An arginine juts from a loop of shikimate kinase, offering a positive charge beside a stretch of helices lined with both greasy and charged side chains. That patch, on the enzyme from Alphaproteobacteria, is the target of a 63-residue minibinder.

Target: MLMLNSEVIKPYYEKITLIGMMGTGKSKFGRQIANILKFNFYDVDNIIEKEFNMTIKELFQEHGEFYFRRIEKKTINNLILKINKNKEKVIISLGGGGFDNEETRELLLKNTNVIWLNTPLDVLVQRVGDGSKRPMIKGKTRESIMQLLKIRTKYYSLCHNQINTDKLNQNQITEKLIDIISNQSNILIK

Starting binder: MEEDFEKMTDAELAIYLFLLVYGEKYGGDKEKIKRIREILKERHPKLAPVDSAEFILEYFLLQ

Folding the sequences together gives this model.
Amino acid sequence: MLMLNSEVIKPYYEKITLIGMMGTGKSKFGRQIANILKFNFYDVDNIIEKEFNMTIKELFQEHGEFYFRRIEKKTINNLILKINKNKEKVIISLGGGGFDNEETRELLLKNTNVIWLNTPLDVLVQRVGDGSKRPMIKGKTRESIMQLLKIRTKYYSLCHNQINTDKLNQNQITEKLIDIISNQSNILIK
Amino acid sequence: MEEDFEKMTDAELAIYLFLLVYGEKYGGDKEKIKRIREILKERHPKLAPVDSAEFILEYFLLQ
């Protein structure tokens, strides 16, 4: 089913940004689709980690939120400038909070086709697990992820295209991504 | 009657802090928010006082 030959696929969109909560598989699907299409693949968090020789977690711990968000914004801006200058065909995976910034969001929407992988709350909670065995915290993990999703959904919903991953297996998600990128579906998205 | 925040893990504190700031049922207890932020700063001295509850949740729970 997923045995698509890149020589047969005619991409309509040449610059793609994948957005969504952590745990949605953005980088996995992005890398897979880039391989199929012969596009370059960029994970913004990995670019930052390589530049600073630190994990994202270490970078948060060492420098805090304001510094990280500034680096993230600068990294994305420089990436888009490079992609446009070199006329690259690309899949970009964006960290879960990166689309919250208005400047970054406008830049990505103007220069790329932004696709939101919308993963159900239950799946996100399952992947995070219970944050505590304490009775007062039991159940609060789900509530905190739900509230974070509400906060971020108002920005994610500004995407060009949305894939609801509910009840879809990995092959079906990949097929939907390729359909969007190749413009094989009509434009009745979102 | 008060929660013993000093016995909580970083992830538990991050969850509670986030819900105190953003949760519909839990909001408004500024003294608990301040205490949790103090404990997290003692454990992680480079954490800035202005770091958002959203960032702290992501750092300790999702990252």
């Amino acid at each position: 089913m997923l045995m698509l030959n890149s020589e047969v696929i005619k991409p309509y969109y040449e610059k793609i940004t994948l957005i969504g909560m952590m745990g949605t598989g953005k980088s996995k699907f992005g890398r897979q689709i880039a391989n199929i299409l012969k596009f370059n693949f960029y994970d913004v968090d990995n670019i930052i980690e390589k530049e600073f020789n630190m994990t994202i977690k270490e970078l948060f711990q060492e420098h805090g939120e304001f510094y990280f968000r500034r680096i993230e914004k600068k990294t994305i801006n420089n990436l888009i400038l490079k992609i446009n200058k070199n006329k690259e065909k690309v899949i970009i995976s964006l960290g879960g909070g990166g689309f919250d910034n208005e400047e970054t969001r406008e830049l990505l929407l103007k220069n790329t086709n932004v696709i939101w992988l919308n993963t159900p709350l239950d799946v996100l909670v399952q992947r995070v697990g219970d944050g505590s065995k304490r009775p007062m915290i039991k159940g609060k993990t789900r509530e905190s992820i739900m509230q974070l999703l509400k906060i971020r959904t108002k920005y994610y919903s500004l995407c060009h295209n949305q894939i609801n991953t509910d009840k879809l297996n990995q092959n079906q998600i990949t097929e939907k991504l390729i359909d969007i990128i190749s413009n094989q579906s009509n434009i009745l998205i979102k | 009657m008060e929660e013993d925040f000093e016995k909580m893990t970083d992830a538990e504190l991050a969850i509670y802090l986030f819900l105190l700031v953003y949760g519909e049922k839990y909001g408004g207890d500024k003294e608990k928010i301040k205490r949790i932020r103090e404990i997290l700063k003692e454990r992680h001295p480079k954490l800035a006082p202005v770091d958002s509850a959203e960032f702290i949740l992501e750092y300790f729970l999702l990252q």

Every structure and outcome here is computed from modelled interfaces, and none is measured. Each mutant is compared with the template, the best design up to that point.

## Mutant 1: A11F+Y26L+Q63H

Binder Ala11 has no steady contact, while Tyr26 hydrogen-bonds to target Lys140 and Glu143. Binder Gln63 grazes target Met22, Ile56 and Phe60.

Once A11F+Y26L+Q63H is made, the predicted interaction is severely undermined. No reliable pose emerges. Leucine cannot make the tyrosine's hydrogen bonds, but the blame can't be pinned on one substitution.

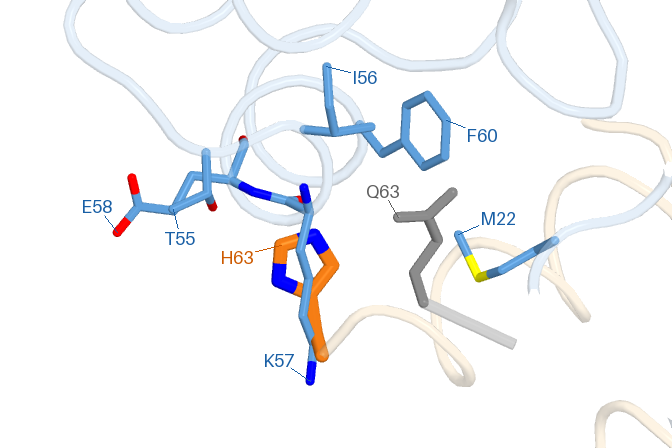
Q63H overlaid on the template's pose near target Met22, Ile56 and Phe60, with the old side chain gray, the new one orange and target residues blue. Here and below, any dashes link polar atoms that lie close in one sampled model; the text follows the consensus of the predictions, so the two can differ.

## Mutant 2: L19M

Leu19, on the binder's first helix, packs against target Lys140, Glu143 and Ser144.

Following L19M, the modelled complex shows impaired binding. Methionine keeps the last two contacts but loses Lys140, and binder Glu58 picks up target Met22. Branched leucine probably fills this spot better than a slender, flexible chain.

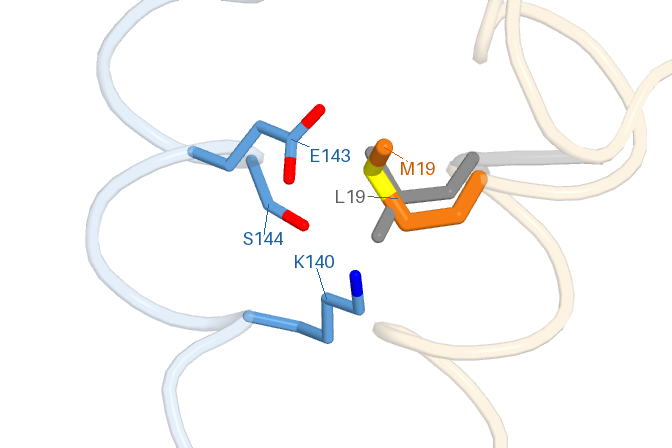
L19M beside target Lys140, Glu143 and Ser144.

## Mutant 3: E12L+F55Y

Binder Glu12 forms a salt bridge with the loop arginine, target Arg134, hydrogen-bonds to Ser132 and touches Ile137. Binder Phe55 rests on target Phe60 and Glu65.

The E12L+F55Y mutant shows far poorer predicted binding, and its placement is uncertain. Losing the charge that pairs with Arg134 is a plausible cause, though the added hydroxyl at 55 may contribute.

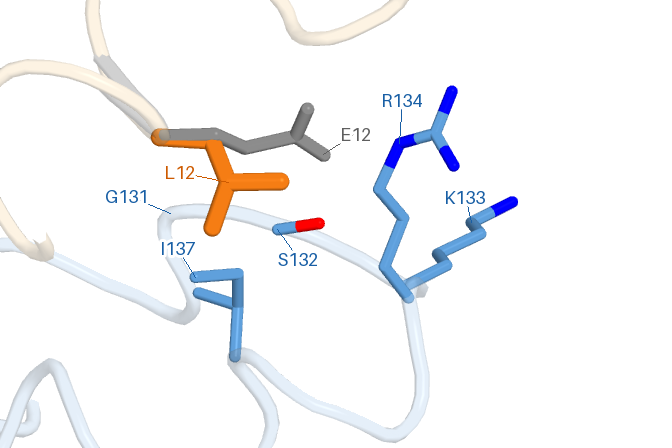
E12L overlaid on the template's pose near target Ser132, Arg134 and Ile137.

## Mutant 4: L57F+Y59F

On the binder's third helix, Leu57 touches target Ser144. Its neighbor Tyr59 lies against target Lys57, Phe60 and Gln61, hydrogen-bonding to the last.

Given L57F+Y59F, computed binding drops. With no dependable pose, crowding at 57 and the missing hydroxyl at 59 both remain guesses.

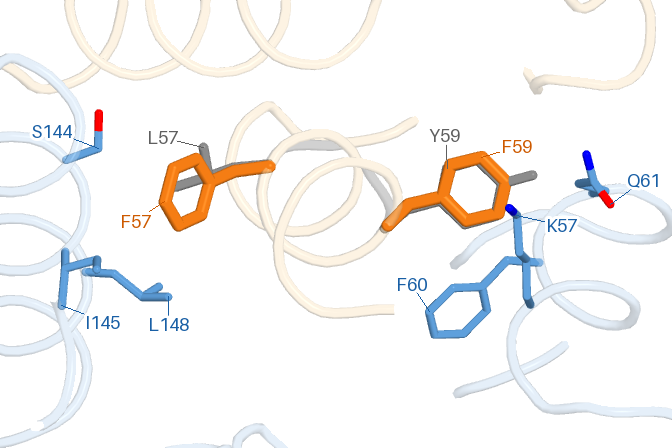
L57F and Y59F with target Lys57, Phe60, Gln61 and Ser144.

## Mutant 5: S52R+L61I+Q63N

Binder Ser52 hydrogen-bonds to target Glu65 through both backbone and side chain. Binder Leu61 touches target Val128, and Gln63 makes only its glancing contacts.

The binder bearing S52R+L61I+Q63N is predicted to engage the target less tightly than the template does. Its position is unresolved. Arginine could in principle pair with Glu65, but may be too long to replace serine's close-range bond.

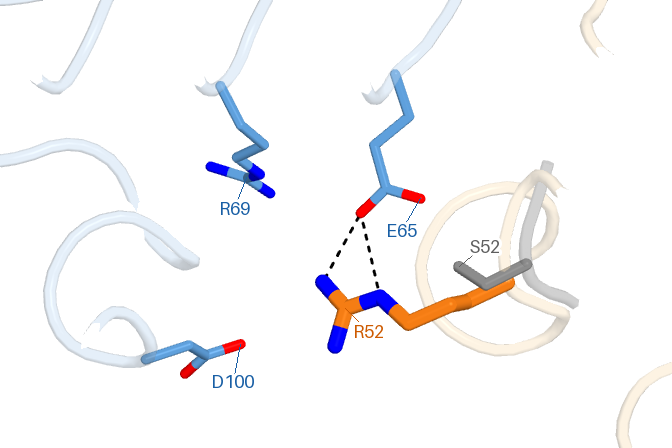
S52R near target Glu65, Arg69 and Asp100.

## Mutant 6: L19F+E24Q+L61F

The binder's Leu19 sits on target Lys140, Glu143 and Ser144, and its Leu61 on Val128. Binder Glu24 has no lasting partner.

For L19F+E24Q+L61F, we'd expect binding to be much weaker than the template's. The model finds no convincing arrangement, perhaps because one or both rings overfill spaces that fit leucine.

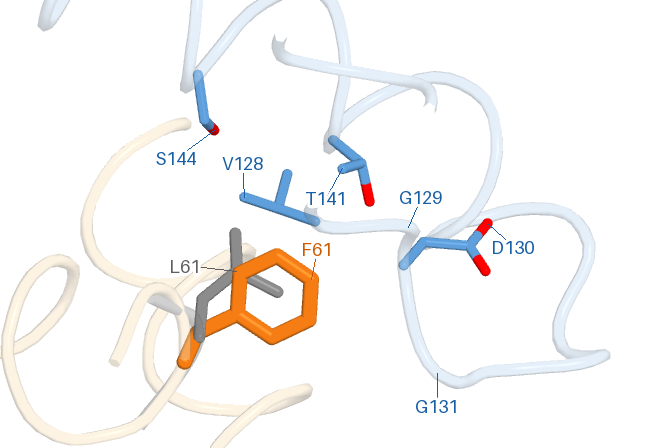
L61F near target Val128, Thr141 and Ser144.

## Mutant 7: V50L+E54T+L62F

Binder Val50 brushes target Glu65. Binder Glu54 touches target Leu148 and forms a salt bridge with Arg152, but lies near the like-charged Asp100. Binder Leu62 only just reaches target Met22, Val128 and Leu148.

Once V50L+E54T+L62F is made, the predicted interaction is about the same, and the template stays. Leu50 has no steady contact, and Thr54 keeps Leu148 while shedding both the salt bridge and the repulsion. Phe62 settles against target Met22, Val128 and Ile145. Gains and losses may cancel.

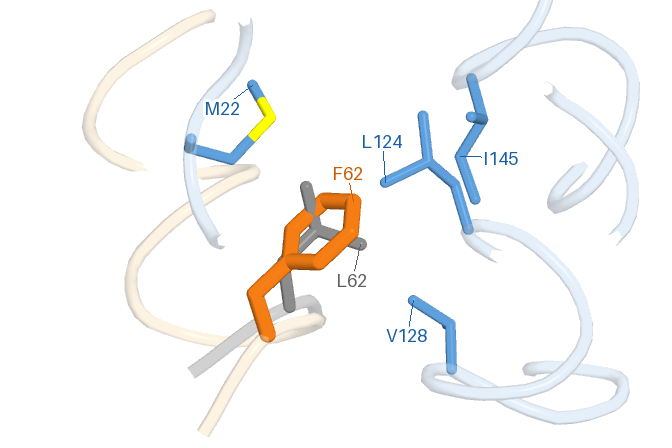
L62F with target Met22, Val128 and Ile145, the old binder overlaid on the new pose.

## Mutant 8: E12D

This substitution shortens binder Glu12, the partner of target Ser132, Arg134 and Ile137, by one carbon.

Following E12D, the complex shows weaker computed binding. Aspartate touches only Ile137. Farther off, binder Glu54 parts from target Arg152 and Asp100, and binder Tyr59 from target Lys57. The charge is unchanged, so reach seems to be what matters.

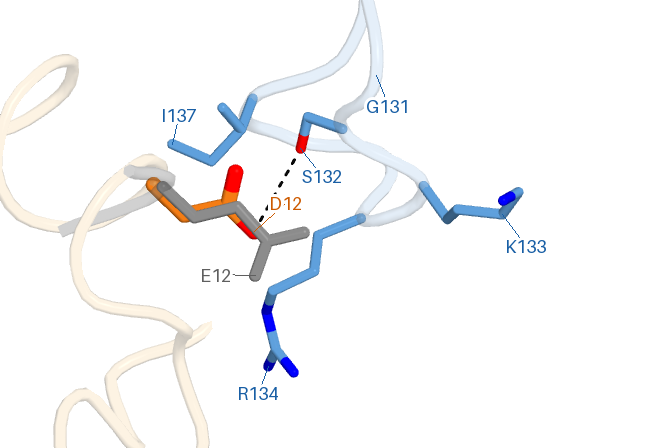
E12D beside target Ser132, Arg134 and Ile137.

## Mutant 9: E12L+E24Q

Two binder glutamates change: Glu12, paired with target Arg134, and Glu24, which holds nothing steadily.

The E12L+E24Q mutant shows much poorer predicted binding and no trustworthy pose. Leucine is never tested alone at 12, but all three mutants there fit the idea that Arg134 needs a long acidic partner.

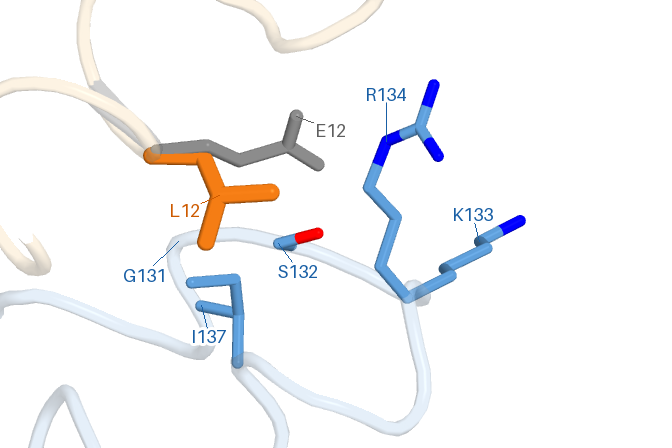
E12L laid onto the template's pose by target Ser132, Arg134 and Ile137.

## Mutant 10: E54Y

Binder Glu54 sits among target Leu148, Arg152 and Asp100.

Given E54Y, modelled binding drops, and the pose becomes uncertain. Mutant 7 gave up the same salt bridge at no net cost, so the ring's bulk may be the problem.

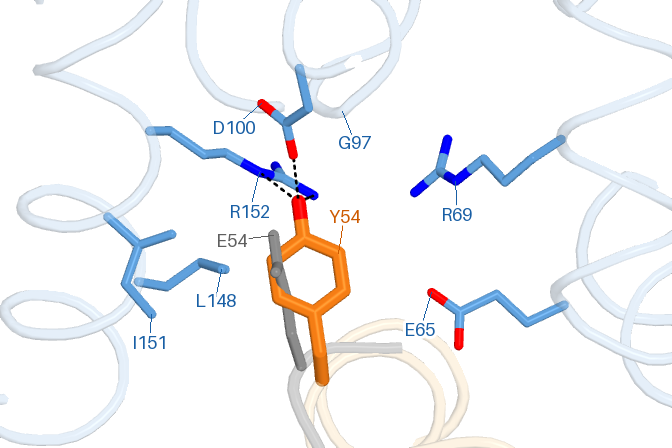
E54Y near target Asp100, Leu148, Ile151 and Arg152.

## Mutant 11: E3P+Y59M+Q63H

Binder Glu3 touches target Met136, and Tyr59 covers target Lys57, Phe60 and Gln61. Binder Gln63 skims target Met22, Ile56 and Phe60.

The binder bearing E3P+Y59M+Q63H is predicted to engage the target more tightly, and becomes the template. Pro3 keeps Met136, Met59 packs against target Ile56 and Phe60, and His63 rests on target Met22 and Ile56. Elsewhere, binder Tyr16 reaches target Met136, binder His44 hydrogen-bonds to target Gln61, and binder Leu47 meets target Phe60.

Flexible methionine may let this face settle onto the hydrophobic patch, though the credit is shared. Q63H also appeared in mutant 1, so it is evidently tolerable in other company.

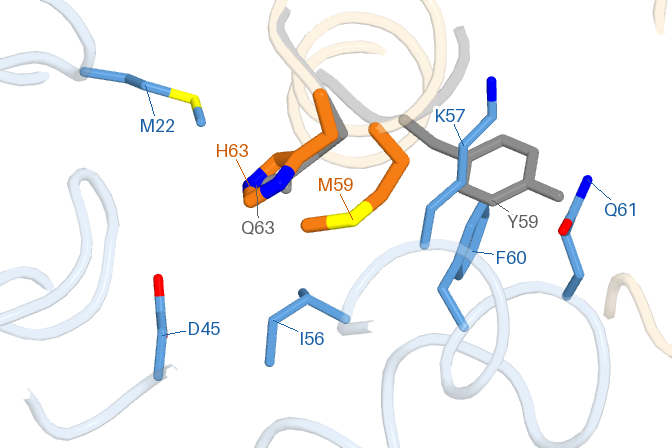
Y59M and Q63H with target Met22, Ile56, Phe60 and Gln61.

## Mutant 12: E54I+L62F

In this template, binder Glu54 only grazes target Leu148. Binder Leu62 is still in loose contact with target Met22, Val128 and Leu148.

For E54I+L62F, we'd expect stronger binding than the template's, and both substitutions carry forward. Ile54 packs against target Leu148 and Ile151, and Phe62 against Met22, Val128 and Leu148. Binder Tyr26 gains a hydrogen bond to target Glu143, while Tyr16 leaves Met136.

Both new side chains appear to fill out hydrophobic contacts. L62F brought no net gain in mutant 7, so its partners or the template probably matter.

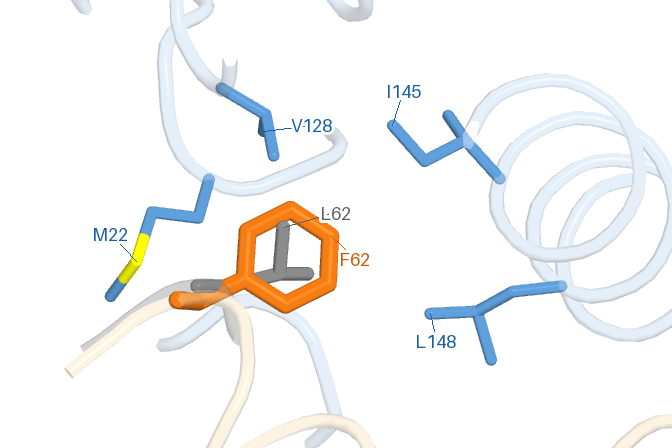
L62F among target Met22, Val128, Ile145 and Leu148.

## Mutant 13: K30P

Lys30, in the binder's second helix, has no steady contact with the target.

Once K30P is made, the predicted interaction is strengthened, giving a new template. Proline makes no steady contact either, and the binder loses Glu12's packing on target Ser132 and Tyr26's hydrogen bond to target Lys140. The contacts don't explain the gain, though proline might stiffen the start of the helix.

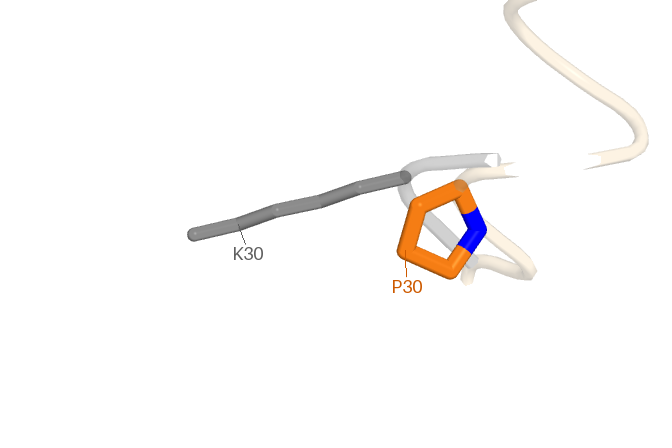
K30P, with no target residue near enough to draw.

## Mutant 14: Y22F

Binder Tyr22 leans on target Ile151.

Following Y22F, the modelled complex shows impaired binding. The ring still touches Ile151, but contacts shift elsewhere. Binder Ile54 loses target Leu148, binder His63 loses target Phe60, binder Met59 trades target Gln61 for Ile56, and binder Phe55 gains target Phe68. The hydroxyl had no evident target partner, so its effect may be indirect.

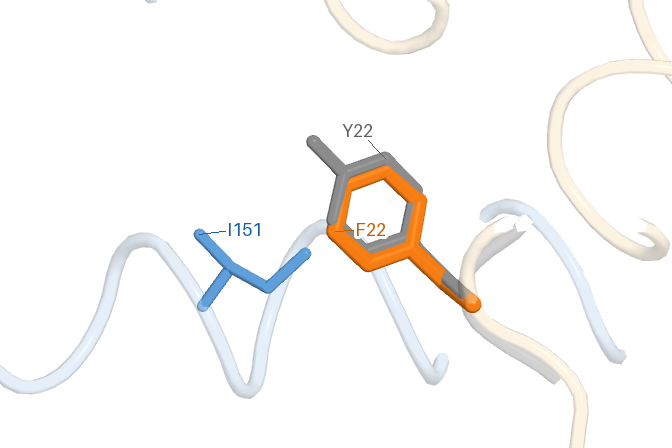
Y22F against target Ile151.

## Mutant 15: E24S+F62V

Binder Glu24 lightly touches target Lys150, while Phe62 nestles among target Met22, Val128, Ile145 and Leu148.

The E24S+F62V mutant shows far poorer predicted binding, with no credible pose. Valine is probably too small to span that pocket, although E24S may play a part.

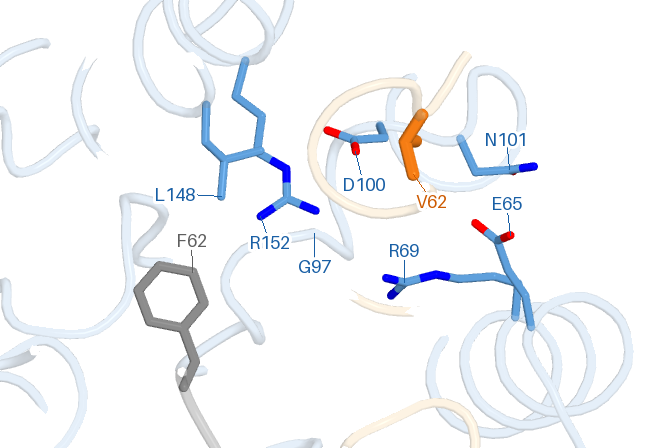
F62V overlaid on the template's pose, with target Glu65, Arg69, Leu148 and Arg152 among the residues drawn.

## What this target wants

The best design is mutant 13, carrying E3P+K30P+E54I+Y59M+L62F+Q63H. It has a confidently modelled interface and is predicted to bind far better than the starting design.

Final binder: MEPDFEKMTDAELAIYLFLLVYGEKYGGDPEKIKRIREILKERHPKLAPVDSAIFILEMFLFH

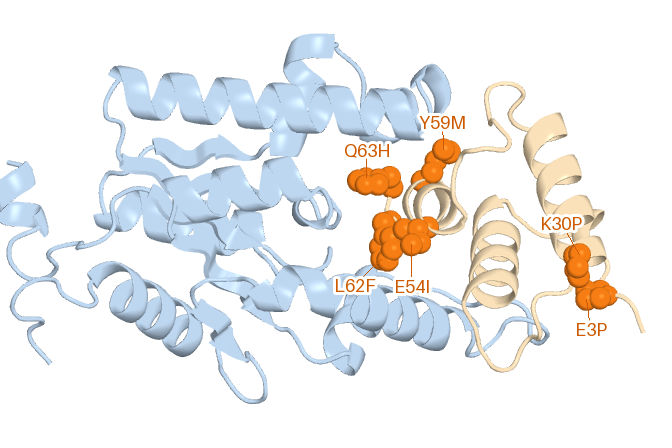
The final complex, with the target pale blue, the binder pale orange and the side chains changed from the start as orange spheres.

The predictions favor a broad hydrophobic face held by a few polar anchors. The clearest anchor is a full-length glutamate at binder position 12, facing target Arg134. The final binder also retains Ser52 against target Glu65, Tyr26 against target Glu143, and Glu58 against target Arg69 and Arg152, though none is tested alone.

On the first helix, the favored residues are Leu19 and Tyr22, flanked by the untested Ile15, Tyr16 and Phe18 along the target's Lys140 to Ile151 stretch. On the third, the models prefer a compact hydrophobe at 54 for target Leu148 and Ile151, and a large one at 62 for the Met22 and Val128 pocket. Binder Phe55, Met59 and His63 cover the patch around target Phe60, and proline at 30 helps from outside the interface.

The predictions argue against shortening or neutralizing binder Glu12, putting methionine at 19 or tyrosine at 54, and removing Tyr22's hydroxyl. More tentatively, since these changes came in combinations, they also disfavor rings in place of the leucines at 19, 57 and 61, and a small side chain at 62.